We started with a 121-residue nanobody that lay across the strands of a CoA-transferase from Gammaproteobacteria, touching it with all three CDRs and part of the framework. Every structure and outcome here was predicted by a model, and none was measured.

The target sequence: MIRGGHVDLTVLGAFEVDVNGNIASWMIPGKMVKGMGGAMDLVAGAENIIVVMTHASKSGESKLLPNCTLPLTGVGCIKRVLTDLALLDIADGTFILRERAPGVSIEEIVTRTAGKLFVPG

The starting binder: QVQLVETGGGLVQPGGSLRLSCTASGFTFSNGMMHWVRQAPGKGLEWLSGIVDSTGNVFYADSVKGRFTISRDNAKNTLYLQMNSLQPDDTAVYFCAKNVFISEYTGEFEWGQGTQVTVSS

A model of the two together, with the target as the first chain:
């Protein structure tokens, strides 16, 4: 066993992340008890956290919001999100598009991101 | 259950190149991502790159963009990291990792044991 347990890269069953770096992962069956506790501890002490999540829900609704609508599991602690469509930073009340998947247009990312989104030139 | 084994680490001179491999066993068709992450001596984990299982879309951290290339051979269940223009700062243990998306959340990450890369004159 090389690394001594589960990992510093936060695995969040996140339903939502918002422009203020809040995260909601209210329900993660079975894994929530371990991931939630570890994620909260890791976020409090770590500098290299990335949240990995799908960009939109199965129904097509954005999970990247102006404000989370579910109970928060972390407040103002998330600065970087990797989705299946994009790599985003969070700063100053906005998502910042850092990279998009090849074949995914900026317009699609704008459409699927409900929170304020800055697209650098 | 997924098991990940990294190979291809070693000693290389500054400016050199190295290709890491990560062979997965127990792989499923679940939608998720694979990642490369490193840990330099005395530092925390640093996420480097990711690839989306279903689409093959790739993303990079700024620190390695343009020098490192992630790729995957699904037939061999093998993830690769081509590392060019290596510098002493790239000295680290390199891990591959895999997550799956389960319904509305991200499952736990599976991690390899890591492979040492040392860049020195």
């Amino acid at each position: 066993m090389i690394r001594g347990g589960h990992v510093d890269l936060t695995v969040l069953g996140a339903f939502e992340v918002d422009v203020n770096g809040n995260i909601a992962s209210w329900m993660i069956p079975g894994k929530m008890v371990k991931g939630m506790g570890g994620a909260m501890d890791l976020v409090a002490g770590a500098e290299n956290i990335i949240v990995v999540m799908t960009h939109a829900s199965k129904s097509g609704e954005s999970k990247l919001l102006p404000n989370c609508t579910l109970p928060l599991t972390g407040v103002g602690c998330i600065k970087r999100v990797l989705t299946d469509l994009a790599l985003l930073d969070i700063a100053d009340g906005t998502f910042i598009l850092r990279e998009r998947a090849p074949g995914v247009s900026i317009e699609e990312i704008v459409t699927r991101t409900a929170g304020k989104l800055f697209v650098p030139g | 259950q997924v098991q990940l084994v990294e190979t291809g680490g070693g000693l290389v001179q500054p400016g050199g190149s190295l290709r890491l491999s990560c062979t997965a066993s127990g792989f499923t068709f679940s939608n998720g991502m694979m990642h490369w992450v490193r840990q330099a001596p005395g530092k925390g984990l640093e996420w480097l790159s990711g690839i989306v299982d279903s689409t093959g879309n790739v993303f990079y951290a700024d620190s390695v963009k343009g020098r490192f290339t992630i790729s995957r051979d699904n037939a061999k269940n093998t993830l690769y990291l081509q590392m060019n223009s290596l510098q002493p700062d790239d000295t680290a243990v390199y891990f591959c990792a895999k997550n799956v998306f389960i319904s509305e959340y991200t499952g736990e990450f599976e991690w390899g044991q890591g492979t040492q890369v040392t860049v020195s004159s």

Residues are numbered sequentially along each chain, not by an antibody scheme. In CDR1, Met33 and His35 met target Val52. Framework Trp47 covered target Ile50, Leu82 and Leu87, Phe59 of CDR2 settled alongside, and framework Lys65 formed a salt bridge with target Glu99. CDR3 spread from the target's Val52 strand over the neighboring loops. Each design was compared with the best so far, called the reference, initially this starting binder.

Relative to the reference, Val58Ile/Thr106Leu made the predicted interaction far weaker. Binder Val58 had only grazed target Glu99 and Pro102, whereas Thr106 in CDR3 had hydrogen-bonded to the backbone of target Val52. The variant could not be placed reliably. Leucine lacks the hydroxyl for that bond, a plausible cause, although the swaps were not separated.

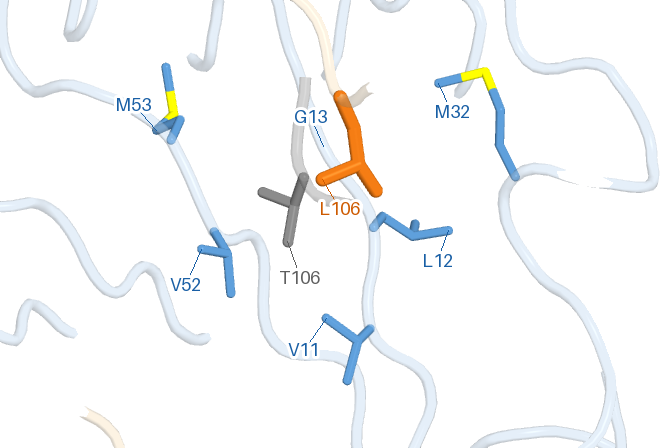
Thr106Leu is shown near target Gly13, Val52 and Met53, with the old side chain gray, the new one orange and target residues blue. Dashes in these pictures mark polar contacts in a single prediction; the discussion ignores those that don't recur across predictions.

The bottom line on Val58Thr/Phe59Asn was much poorer predicted binding. The binder's Phe59 ring had rested against target Leu82, Leu85, Ala86, Arg100 and Ala101, and the new design found no dependable position. A small polar amide probably could not cover that largely nonpolar patch, though the swap next door may have contributed.

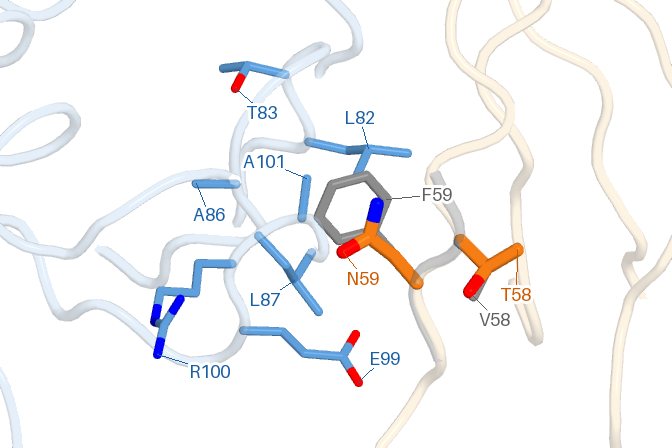
Val58Thr/Phe59Asn is overlaid on the reference pose beside target Leu82, Ala86, Arg100 and Ala101.

Tyr105Asp/Phe109Ala yielded a binder predicted to be looser. In CDR3, Tyr105 had touched target Gly13 and Pro29, and Phe109 had covered target Leu9, Val11 and Val52. How the variant sat was uncertain, but trading both rings for a short acid and a methyl group presumably removed useful hydrophobic surface.

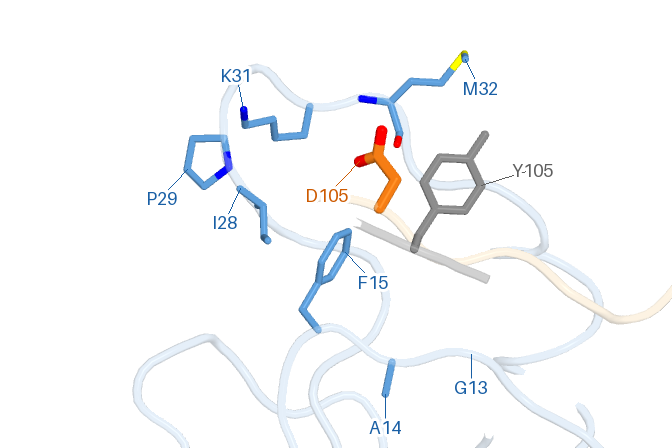
Tyr105Asp appears with target Gly13, Phe15, Pro29 and Lys31.

Against the reference, Met33Asn/His35Met weakened the modelled interaction greatly. Both CDR1 residues had contacted target Val52, with Met33 also reaching target Leu82, Thr83 and Asp84. No convincing complex emerged. Asparagine may have been too short and polar there, and losing histidine may have disturbed the binder's own packing.

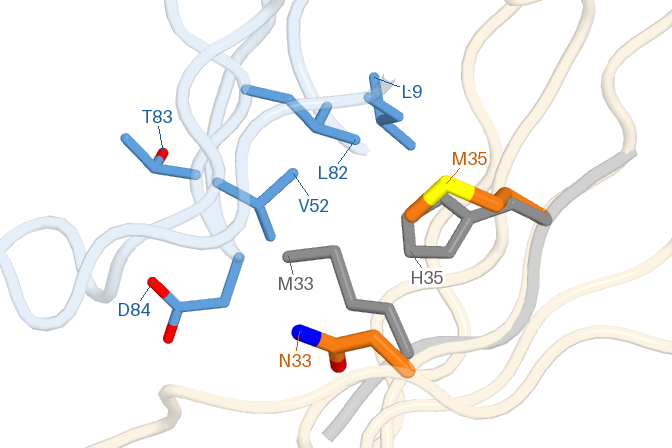
Met33Asn/His35Met is laid onto the reference pose near target Val52, Leu82, Thr83 and Asp84.

For Asn57Ile/Thr106Leu, the verdict was far poorer predicted binding. Asn57 in CDR2 had leaned on target Ala101 and Pro102, and the variant had no trustworthy placement. Thr106Leu had now fared badly with different companions, strengthening the suspicion that the hydrogen bond to target Val52 mattered.

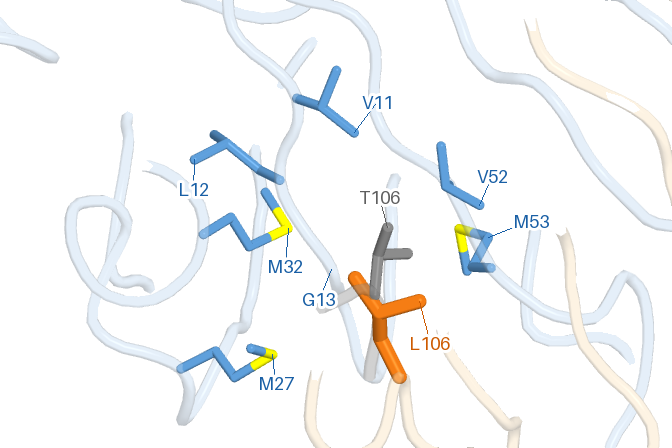
Thr106Leu is drawn among target Val11, Gly13, Val52 and Met53.

Applied to the binder, Val52Ile/Glu104Asp gave a much looser computed grip. The binder's own Val52, in CDR2, had touched target Asp84. Its Glu104 had met target Phe15 and Ser57, with a hydrogen bond from its backbone to target Lys63. Both swaps were conservative, and without a reliable new pose the contacts did not explain the loss.

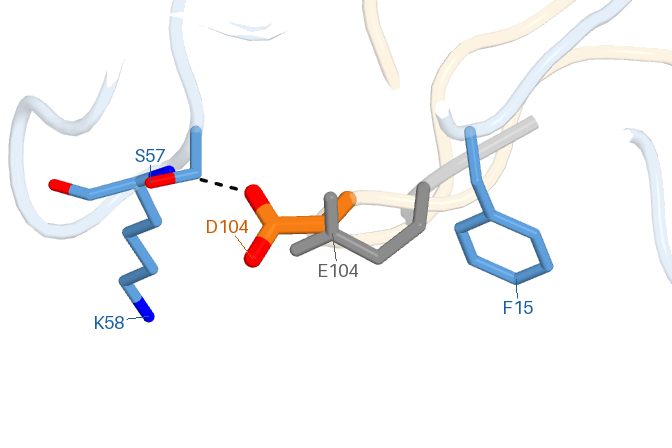
Glu104Asp is shown beside target Phe15, Ser57 and Lys58.

Compared with the reference, Asn57Ala/Phe101Trp made the predicted interaction stronger. Binder Ala57 kept target Ala101 but let go of Pro102, while Trp101 in CDR3 covered target Val52, Met53 and Thr54, as phenylalanine had. Elsewhere, binder Glu104 gained target Lys58 and binder Trp111 gained target Val11, while binder Met33 lost target Val52, Thr83 and Asp84. A small resettling of the interface may have helped, but neither swap could be credited alone. This design became the reference.

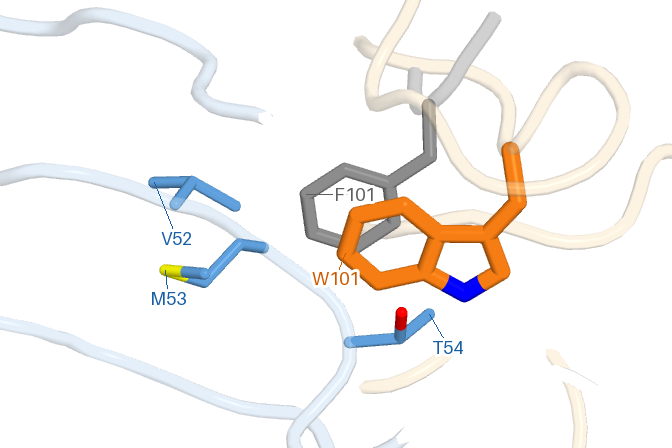
Phe101Trp is seen against target Val52, Met53 and Thr54.

The result for Asn99Met/Thr106Leu was much poorer modelled binding. In the new reference, Asn99 of CDR3 just brushed target Val52, while binder Thr106 lay against target Gly13 and retained its bond to the Val52 backbone. The variant's position was unresolved, again consistent with a need for a small hydroxyl-bearing side chain at 106.

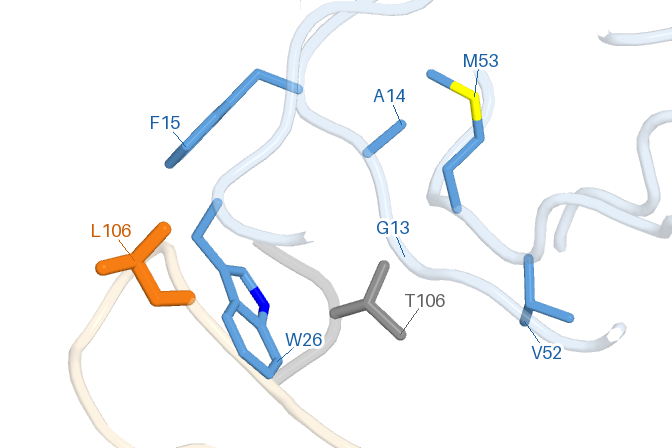
Thr106Leu is superimposed on the reference pose near target Gly13, Ala14, Val52 and Met53.

Glu108Ala/Phe109Ile produced a binder expected to be far looser. Binder Glu108, originally paired with target Lys31, had no steady partner in this reference, and binder Phe109 touched target Val11, Leu12 and Val52. The design could not be positioned with confidence. The lost charge, the lost ring or both might have been responsible.

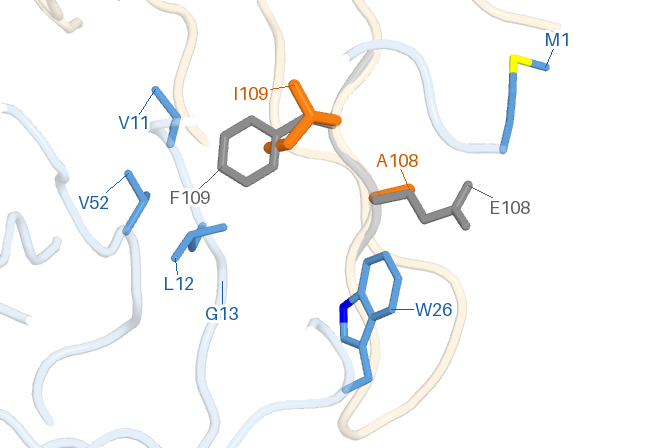
Glu108Ala/Phe109Ile is overlaid on the reference pose with target Val11, Leu12 and Val52.

Relative to the reference, Trp101Phe/Glu108Tyr left the predicted interaction far weaker. Binder Trp101 had covered target Val52 through Thr54, and the variant settled on no clear pose. Since phenylalanine had made those same contacts at the start, suspicion fell on Glu108Tyr, although the glutamate had no lasting contact to lose.

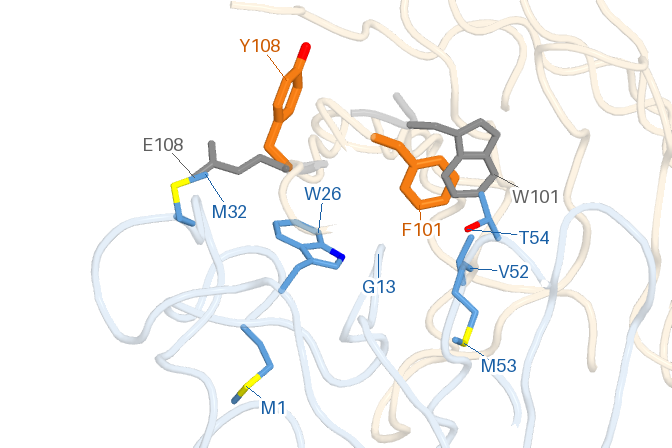
Trp101Phe/Glu108Tyr appears with target Trp26, Met32, Val52, Met53 and Thr54.

The bottom line on Trp101Phe/Glu104Asp was improved predicted binding. Binder Phe101 met the same target residues as tryptophan. Binder Asp104 stopped resting against target Lys58, but kept the contact with target Ser57, the hydrogen bond to the Lys58 backbone and its own backbone bond to target Lys63. The shorter acid may have held that loop more neatly, though the contacts offered no clear explanation. Both swaps were carried forward. In hindsight, this pointed toward Val52Ile and Glu108Tyr in the earlier losses.

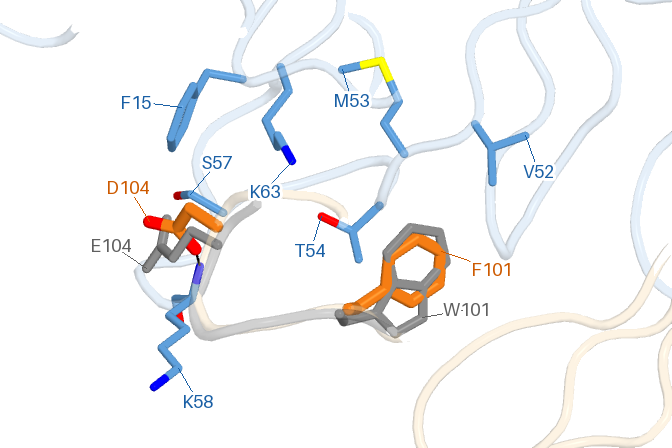
Trp101Phe/Glu104Asp is drawn with target Met53, Thr54, Ser57, Lys58 and Lys63.

Phe101Leu/Thr106Asn yielded a far looser binder in the prediction. The swaps removed the ring lying along target Val52 to Thr54 and the threonine tucked against target Gly13, leaving no credible placement. Asparagine can form hydrogen bonds, so polarity alone may not have sufficed at 106, but the missing ring could equally have been the cause.

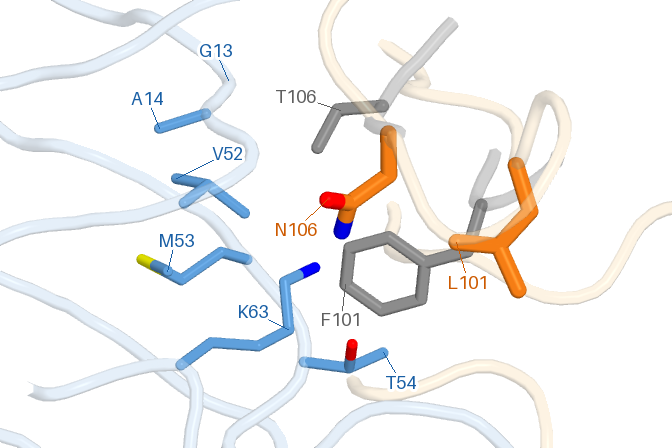
Phe101Leu/Thr106Asn is shown near target Gly13, Val52, Met53 and Thr54.

Set against the reference, Asn99Gln/Gly107Asn made the computed interaction much weaker. Binder Asn99 had scarcely reached target Val52, Gly107 had no persistent contact, and the variant's pose was uncertain, so contacts explained little. Glycine permits unusual backbone angles, and replacing it, or lengthening residue 99, might have distorted CDR3.

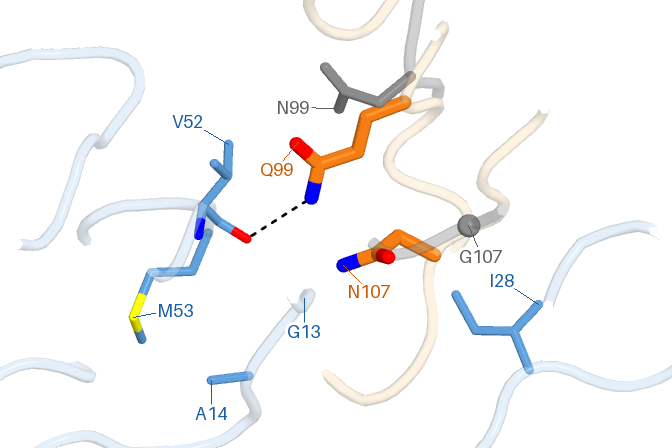
Asn99Gln/Gly107Asn appears beside target Gly13, Ala14, Ile28 and Val52.

For Ser103Asn/Glu108Arg, the outcome was far poorer predicted binding. Binder Ser103 had lightly touched target Lys58, and neither new side chain found a steady partner. The binder shifted, and its Thr106 lost both target Gly13 and the bond to target Val52. Arginine near target Lys34 may have been repelled. More generally, an acid at 108 may have helped orient the loop, which would fit the alanine and tyrosine designs too.

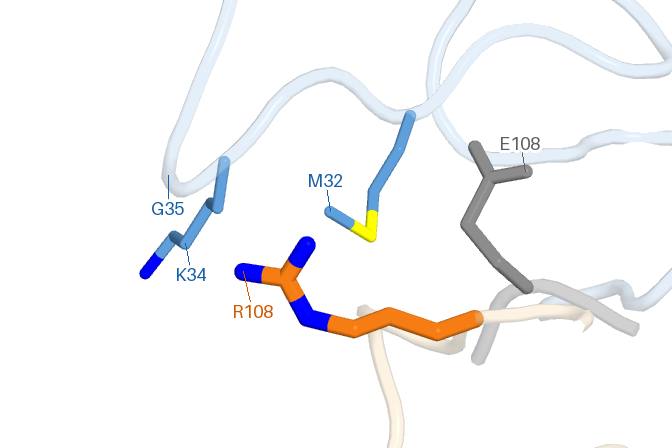
Glu108Arg is seen with target Met32, Lys34 and Gly35.

Ser103Asp/Tyr105Ile/Phe109Ile yielded a binder predicted to be tighter. Binder Asp103 now lay against target Lys58 and formed a salt bridge with it. Binder Tyr105 had been touching target Phe15 and Lys34, and isoleucine kept only Phe15, while Ile109 kept target Val11 and gave up Leu12 and Val52. Binder Leu45, Asn99 and Asp104 gained contact with target Asp8, Val52 and Lys58, respectively, as binder Trp47, Phe59 and Phe101 lost target Leu82, Leu85 and Val52. The new charge pair plausibly outweighed the lost packing, though no swap was isolated. All three were kept, and the tolerance of Ile109 suggested that Glu108Ala had been the earlier liability.

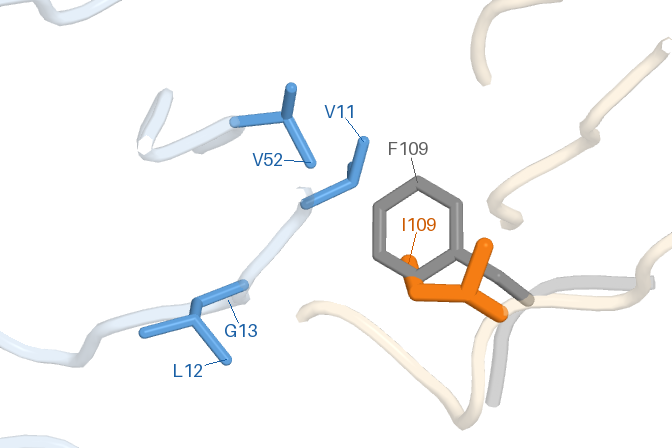
Phe109Ile is shown against target Val11, Leu12, Gly13 and Val52.

That design was the best overall, predicted to bind far better than the start. It carried Asn57Ala/Ser103Asp/Glu104Asp/Tyr105Ile/Phe109Ile, with position 101 back at phenylalanine.

Its sequence: QVQLVETGGGLVQPGGSLRLSCTASGFTFSNGMMHWVRQAPGKGLEWLSGIVDSTGAVFYADSVKGRFTISRDNAKNTLYLQMNSLQPDDTAVYFCAKNVFIDDITGEIEWGQGTQVTVSS

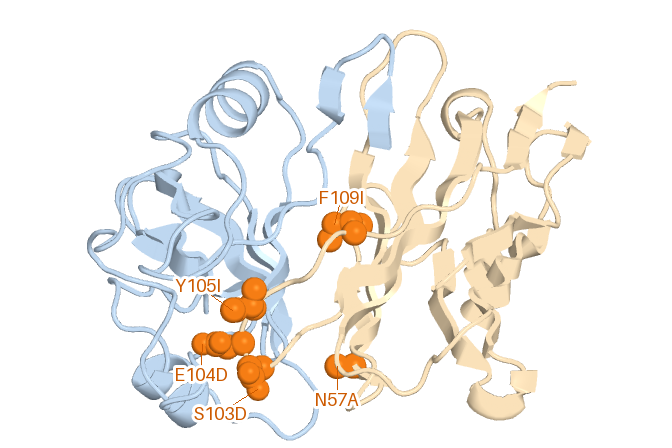
The whole final complex shows the target in pale blue and the binder in pale orange, with side chains that differ from the start as orange spheres.

So what did this target want? Over its strands, the predictions favored a largely nonpolar binder face: Met33 and His35 at target Val52, Trp47 at target Ile50 and Leu87, and an aromatic Phe59 among target Leu82, Ala86 and Arg100. In CDR3 they favored an aromatic ring at 101 along target Met53 and Thr54, and threonine at 106 bonding to the target's Val52 backbone. Isoleucine sufficed at binder positions 105 and 109, facing target Phe15 and Val11, as did alanine at 57. Around this core, the preferred design matched charges, with binder Asp103 and Asp104 at the target's Lys58 loop and binder Lys65 at target Glu99.

The predictions disfavored designs that replaced binder Thr106, put asparagine at 33 or 59, enlarged residues 52 or 99, or gave up Gly107 or Glu108, despite their lack of steady contacts in the later designs. Because the swaps always came in company, each of those cautions remained an inference.